Biochemist: A tyrosine sits in a strand near the N-terminus of our target, an acyltransferase from Gammaproteobacteria, and an 85-residue minibinder is modelled against it.

Target sequence: MSNVTIYSETSITVGDNTLLGAGVKIWDTDFHSLDAKIRMTPGDRGVSAAISIGKNCFIGAGSMILKGVSIGDNAVIGAGSVVAKDVPDNEVWAGNPCRFIKKICP

Starting binder: SPLVQELTIFLDPDKDGKFSKATITLDDSKDEVVKTFRDPKSGVPITITARRISDGFFKVTVEYRDKNGNVHVITMSMRLPPPPQ

Predicted complex (target, then binder):
Amino acid sequence: MSNVTIYSETSITVGDNTLLGAGVKIWDTDFHSLDAKIRMTPGDRGVSAAISIGKNCFIGAGSMILKGVSIGDNAVIGAGSVVAKDVPDNEVWAGNPCRFIKKICP
Amino acid sequence: SPLVQELTIFLDPDKDGKFSKATITLDDSKDEVVKTFRDPKSGVPITITARRISDGFFKVTVEYRDKNGNVHVITMSMRLPPPPQ
């Protein structure tokens, strides 16, 4: 069975009733520097930035949520997406890179 | 066959780039499972609670303390996939 994987270097919050699909990954860090010279040093670290996922979201199976992303309440992320940008409340986003698909109208 | 969802969490309580692994299995036959892990380097306890809210639907809480003594909590909801037809 695929599992949900979370790497939290600084902060990850997930709101109530948010559904995480199988194989979802949520990583608030790059792990390593983007600079190759720094990656060769013992002090190598990636940039980390907090992730916030709102309430009542549906994060589709196999999606990745990257550092510093805020996902608003009631948002839907299509399966297999890579979310590197903020997603507003009440929207459907999908793809790699993740992009706006439609609004969810109450 | 039974459906199983595993949650794997890697935490860096010391903020040194070295992550500690904690894993829990969601089990629809139990109302609650609590597991405590200790970070091998710091000894800091990491507690994962998985509580069944309804059939196949769980609330999961991860609580840990960083090296400065601050308590961190991650709360999420997870649903097991439906059985195949």

Structural biologist: That is target Y7, flanked by binder F10 and F19. The binder's first strand pairs with target V4, I6 and S8, and its sixth lies alongside. Every structure and binding effect here is a computed estimate, not a measurement.

Biochemist: Each mutant is compared with the parent, the best design so far. Binder D12, in the first strand, rests against the like-charged target E9. Your call on D12L: keep, cut or indifferent?

Structural biologist: Cut; predicted binding worsens sharply. No reliable pose emerges. Leucine removes the repulsion, but a greasy side chain may suit this polar spot poorly.

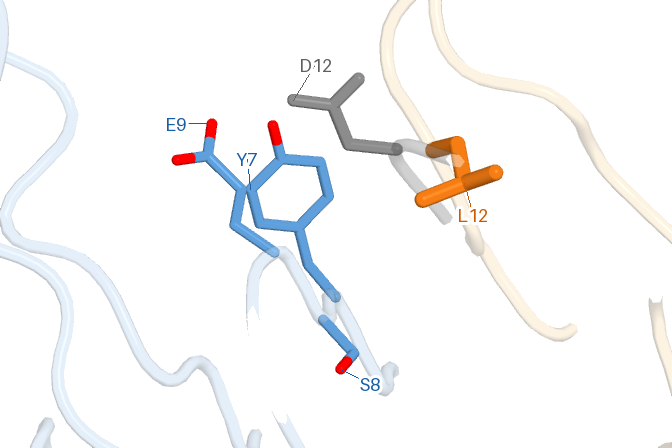
D12L beside target Y7, S8 and E9, with the old side chain gray, the new one orange and target residues blue. Here and below, any dashes link polar atoms that lie close in one sampled model; only those that persist from model to model count as bonds in the text.

Biochemist: First-strand L7 leans on target V4, and loop residue G17 grazes target R45. With L7V and G17N, would the binder lose grip?

Structural biologist: No, its predicted grip stays about the same. The valine only brushes target V4 and I6, while the asparagine meets R45 and hydrogen-bonds to the F31 backbone. Binder D12 gains a salt bridge to R45, but binder E6 loses its backbone bond to target V4. Gains and losses may cancel.

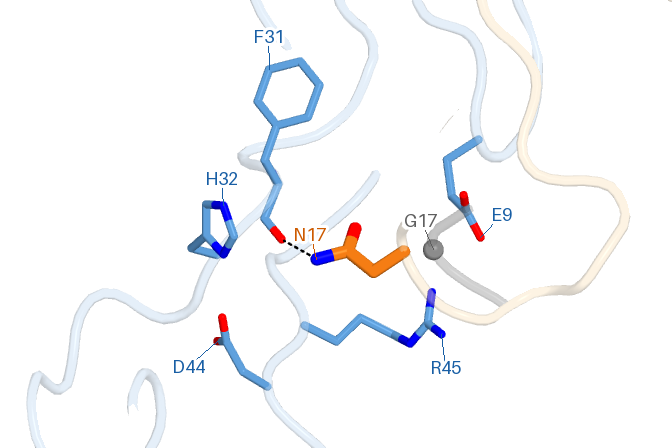
G17N near target F31, H32 and R45.

Biochemist: Binder F19, in a loop, nestles against target Y7, E9 and F31. Does F19Q, with L7Y beside target V4, make a better or worse binder?

Structural biologist: A much worse one, by prediction. Its placement becomes uncertain. Losing the ring between two target aromatics could be costly, or the tyrosine could crowd the strand.

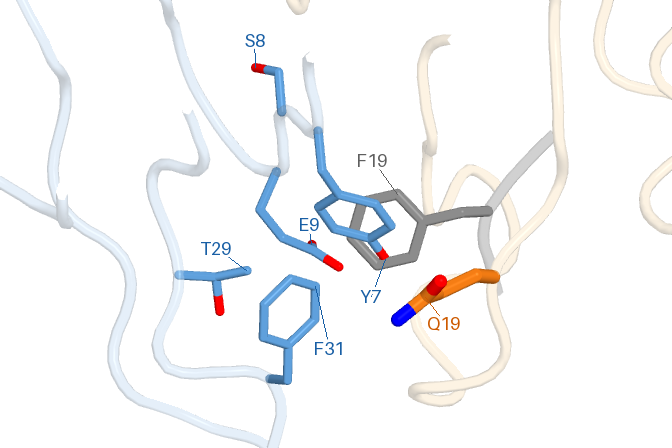
F19Q among target Y7, E9 and F31.

Biochemist: Loop residue K15 hydrogen-bonds to the backbone of target E9. How would binding shift with K15P?

Structural biologist: It is expected to weaken greatly. There is no trustworthy pose, but proline cannot donate a hydrogen bond and may distort the loop.

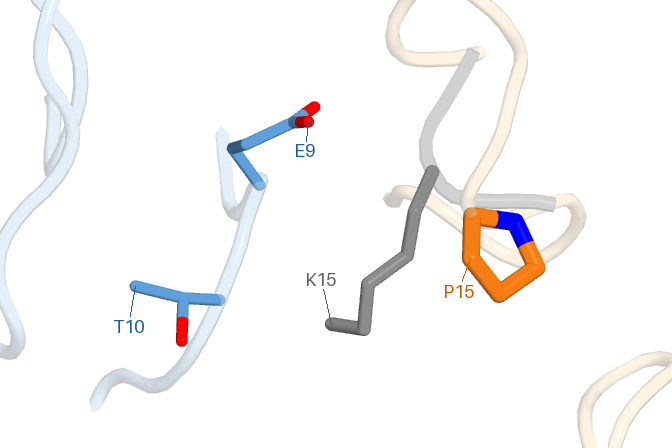
K15P laid onto the parent's pose, near target E9 and T10.

Biochemist: First-strand F10 lies over target T5 and Y7, with backbone bonds to I6 and S8. Sixth-strand R79 touches target L19. Is F10W with R79E likely to be harmful?

Structural biologist: Yes, predicted to be harmful. The model cannot place it confidently. Either the larger ring or the reversed charge could be responsible.

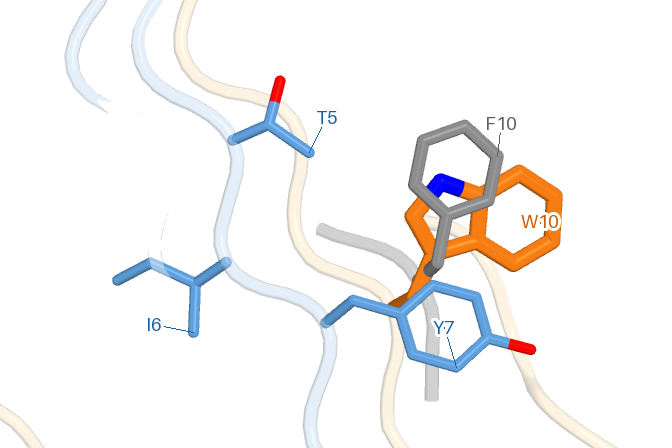
F10W beside target T5, I6 and Y7.

Biochemist: Binder V4, early in the first strand, just reaches target M1. Keep or cut V4I?

Structural biologist: Indifferent; predicted binding is flat. Isoleucine makes no lasting target contact, so this position probably contributes little.

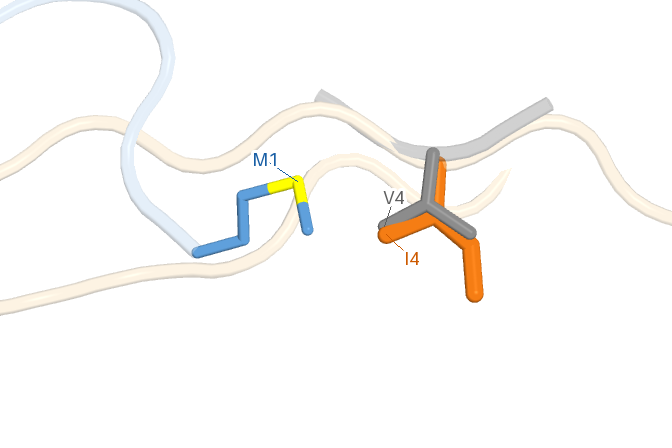
V4I near target M1.

Biochemist: First-strand T8 hydrogen-bonds to target N3 and pairs with the V4 and I6 backbone. Would T8V, with F10D over target T5 and Y7, loosen the grip?

Structural biologist: Yes, the predicted grip loosens greatly. No dependable pose remains. Valine lacks the hydroxyl and aspartate replaces a ring with a charge; their effects cannot be separated.

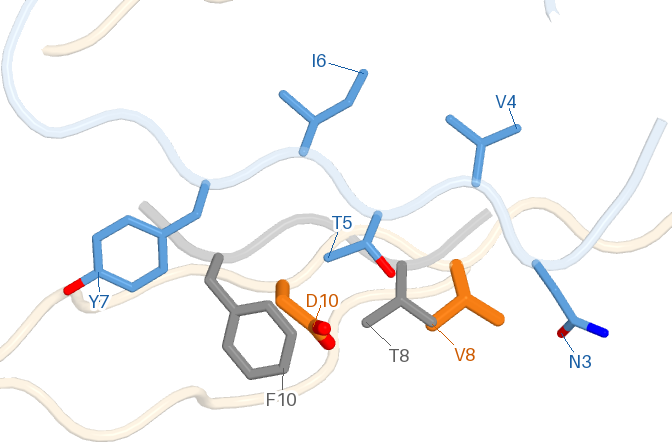
F10D and T8V along target N3 to Y7.

Biochemist: First-strand E6 shares a backbone bond with target V4, and sixth-strand M76 contacts target I6 and V14. Better or worse with E6F and M76S?

Structural biologist: Neither; the prediction stays comparable. Phenylalanine rests on target M1, without that backbone bond, and serine touches only V14. Methionine seems dispensable, unless the new ring compensates.

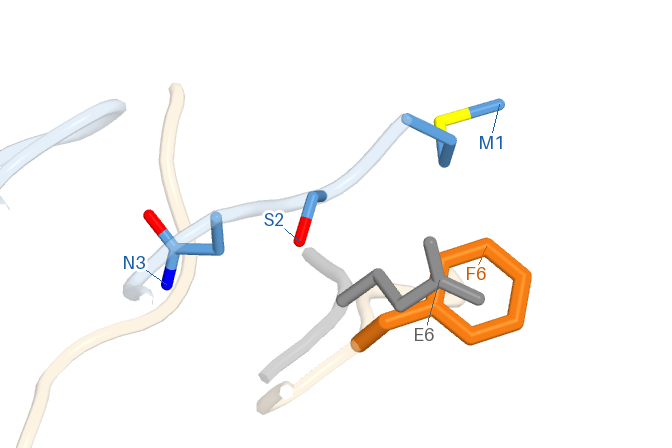
E6F near target M1, S2 and N3.

Biochemist: First-strand I9 also contacts target I6. How would binding shift with I9L and M76K?

Structural biologist: It is predicted to fall steeply. The pose is unreliable. A charge against hydrophobic target I6 and V14 is a plausible cause, though leucine may also disturb the strand.

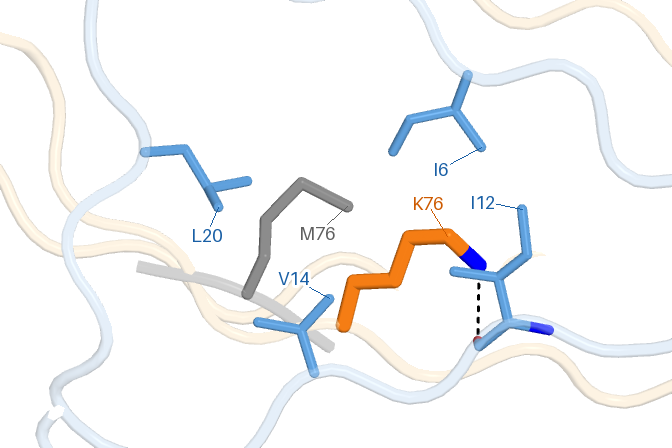
M76K facing target I6, I12, V14 and L20.

Biochemist: Is I9E with F10A likely to hurt, changing the side chains on target I6, T5 and Y7?

Structural biologist: Yes, severely, in the prediction. No convincing complex forms. Two neighboring hydrophobic side chains go at once, and either loss might suffice.

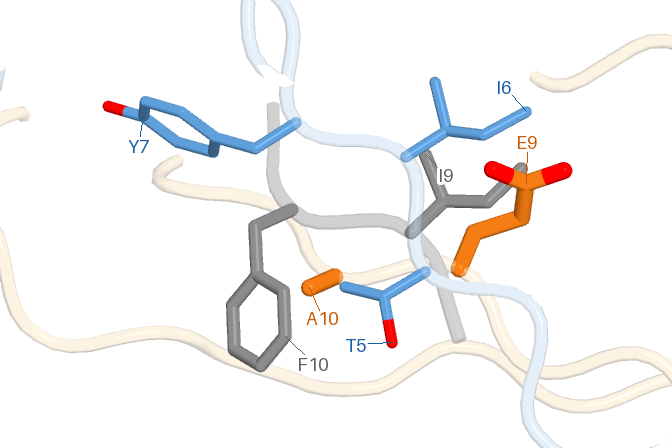
F10A and I9E beside target T5, I6 and Y7.

Biochemist: First-strand Q5 hydrogen-bonds to the target S2 backbone, while fifth-strand Y64 has no steady target contact. Your call on Q5Y with Y64F?

Structural biologist: Indifferent; computed binding hardly moves. The tyrosine skims S2 and the phenylalanine stays out of the interface, suggesting that the lost bond matters little.

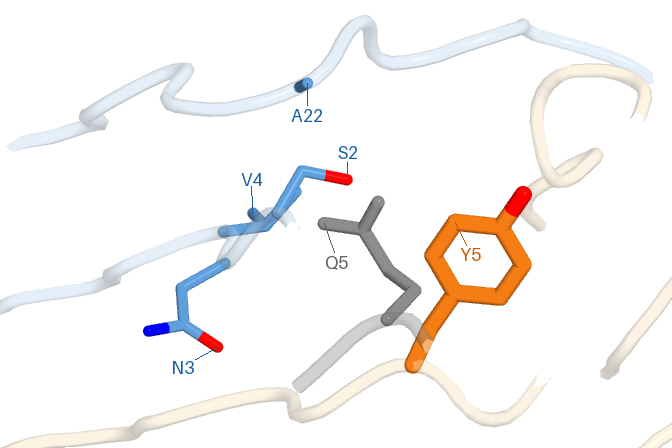
Q5Y near target S2, N3 and V4.

Biochemist: Would F10S alone, over target T5 and Y7, cost any grip?

Structural biologist: Yes, a great deal of predicted grip. The pose becomes uncertain. Serine can make the same backbone bonds, so the ring's packing probably holds the pairing in place.

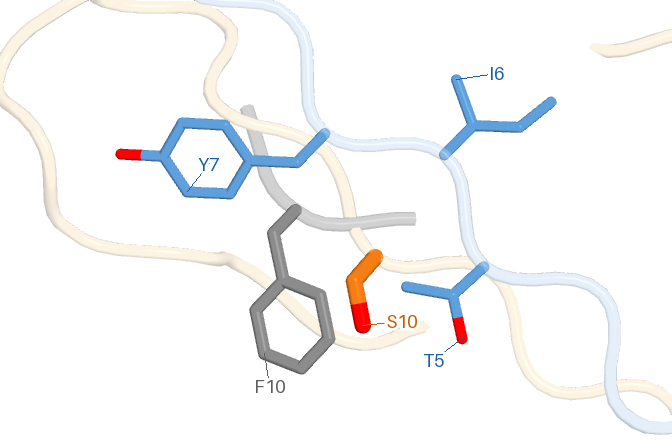
F10S beside target T5, I6 and Y7.

Biochemist: What about F10Y there, with K15R at the contact with the target E9 backbone: better or worse?

Structural biologist: Neither; predicted binding is comparable. Tyrosine preserves the ring's contacts and the backbone pairing. Arginine keeps the E9 bond and adds a salt bridge to it, plus a backbone bond to target R45. Binder E6 loses its bond to target V4, perhaps offsetting these gains.

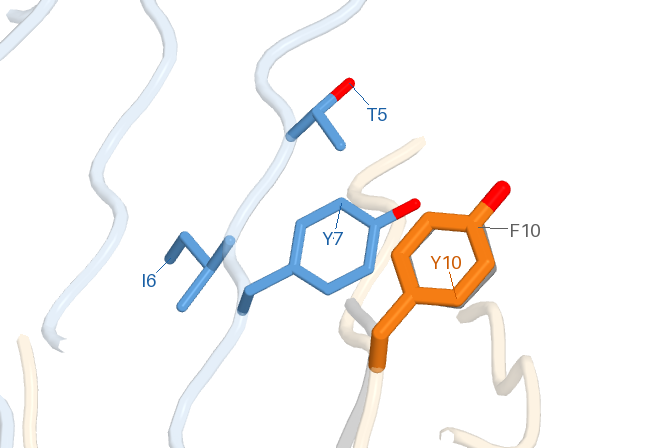
F10Y beside target T5, I6 and Y7.

Biochemist: How would binding shift with L7S alone, at the contact with target V4?

Structural biologist: It is not expected to shift much. Serine still touches V4, although binder E6 again loses its backbone bond. Leucine's bulk appears unnecessary.

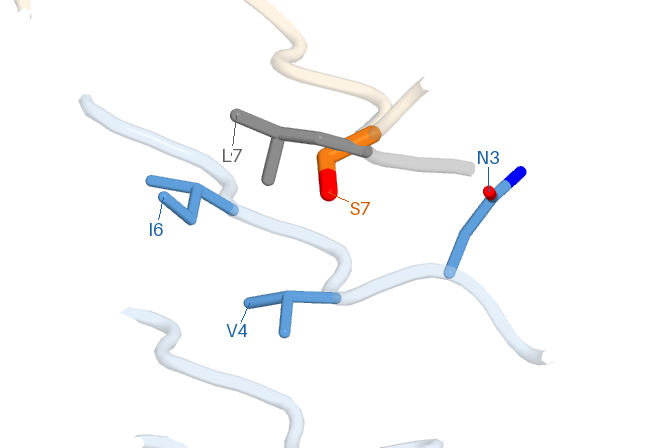
L7S near target N3, V4 and I6.

Biochemist: The starting design is still the parent. Its M76 contacts target I6 and V14, and S77 grazes target D16, N17 and T18. Is M76L with S77G likely to be harmful?

Structural biologist: No, it is predicted to be strongly beneficial, and becomes the parent. Leucine keeps both hydrophobic contacts, while glycine makes backbone bonds with target V14, N17 and T18. Binder Q5 gains a bond to the target L20 backbone, R79 moves from target L19 to N17, and M78 leaves target V4. Removing a side chain may let the sixth strand come close enough to pair, but neither substitution appears alone, so the credit is unassigned.

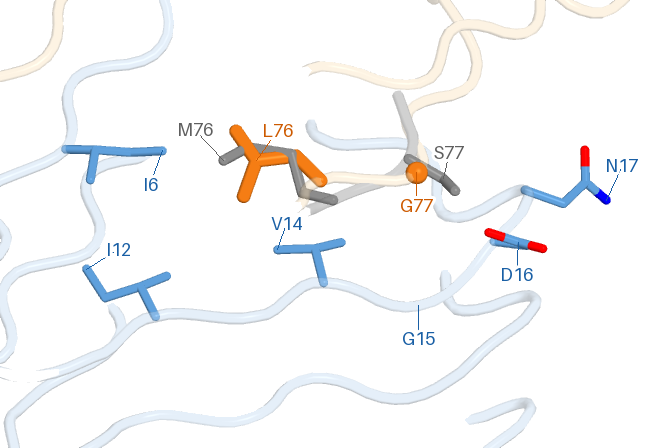
S77G and M76L near target I6, V14 and N17, with the old binder laid onto the new pose.

Biochemist: In this parent, D12 still sits against target E9. Keep or cut D12R?

Structural biologist: Keep; predicted binding improves. Arginine forms a salt bridge with E9, plausibly turning repulsion into attraction while keeping the spot polar, as leucine does not. Binder H72 gains a bond to the E9 backbone, T75 pairs with target I12, and P81 meets target L19, though binder I9 loses target I6.

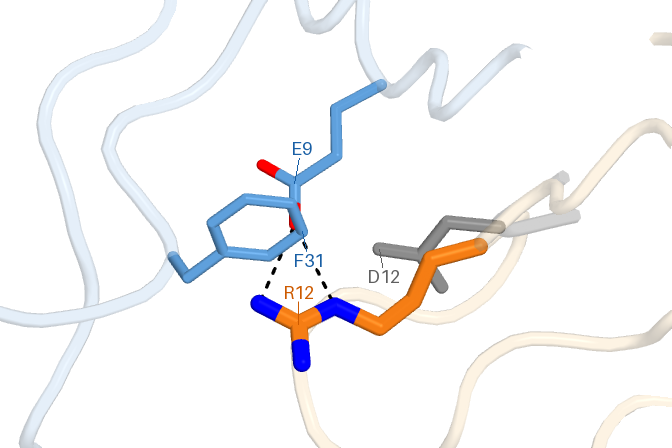
D12R near target E9 and F31.

Biochemist: Which design comes out best overall?

Structural biologist: The one carrying M76L, S77G and D12R. Its interface is confidently modelled, and its predicted binding is far better than the start's.

Final binder: SPLVQELTIFLRPDKDGKFSKATITLDDSKDEVVKTFRDPKSGVPITITARRISDGFFKVTVEYRDKNGNVHVITLGMRLPPPPQ

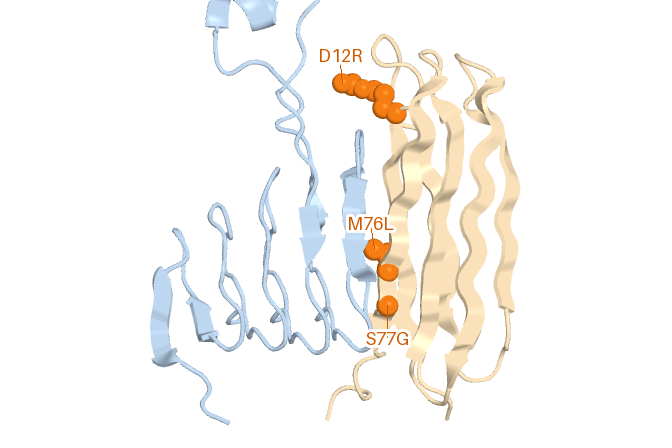
The final complex, with the target pale blue, the binder pale orange and the side chains that differ from the start as orange spheres.

Biochemist: What does this target want from a binder?

Structural biologist: The predictions favor backbone pairing along two edges: binder E6, T8 and F10 with target S2 to S8, and binder T75, G77 and R79 with target I12 to T18. Binder position 10 wants phenylalanine or tyrosine over target T5 and Y7. Leucine at 76, against target I6 and V14, is favored together with glycine at 77, and arginine at 12 complements target E9. The best model also retains F19 against target Y7 and F31, and salt bridges from binder K59 to target D16 and binder D16 to target R45, though none is tested alone.

Binder positions 4 to 7 tolerate several substitutions without predicted gain. The predictions argue most clearly against serine at 10, leucine at 12 and proline at 15. Charges at 9, 10 or 76 and loss of the ring at 19 are also suspect, but that evidence comes only from double mutants.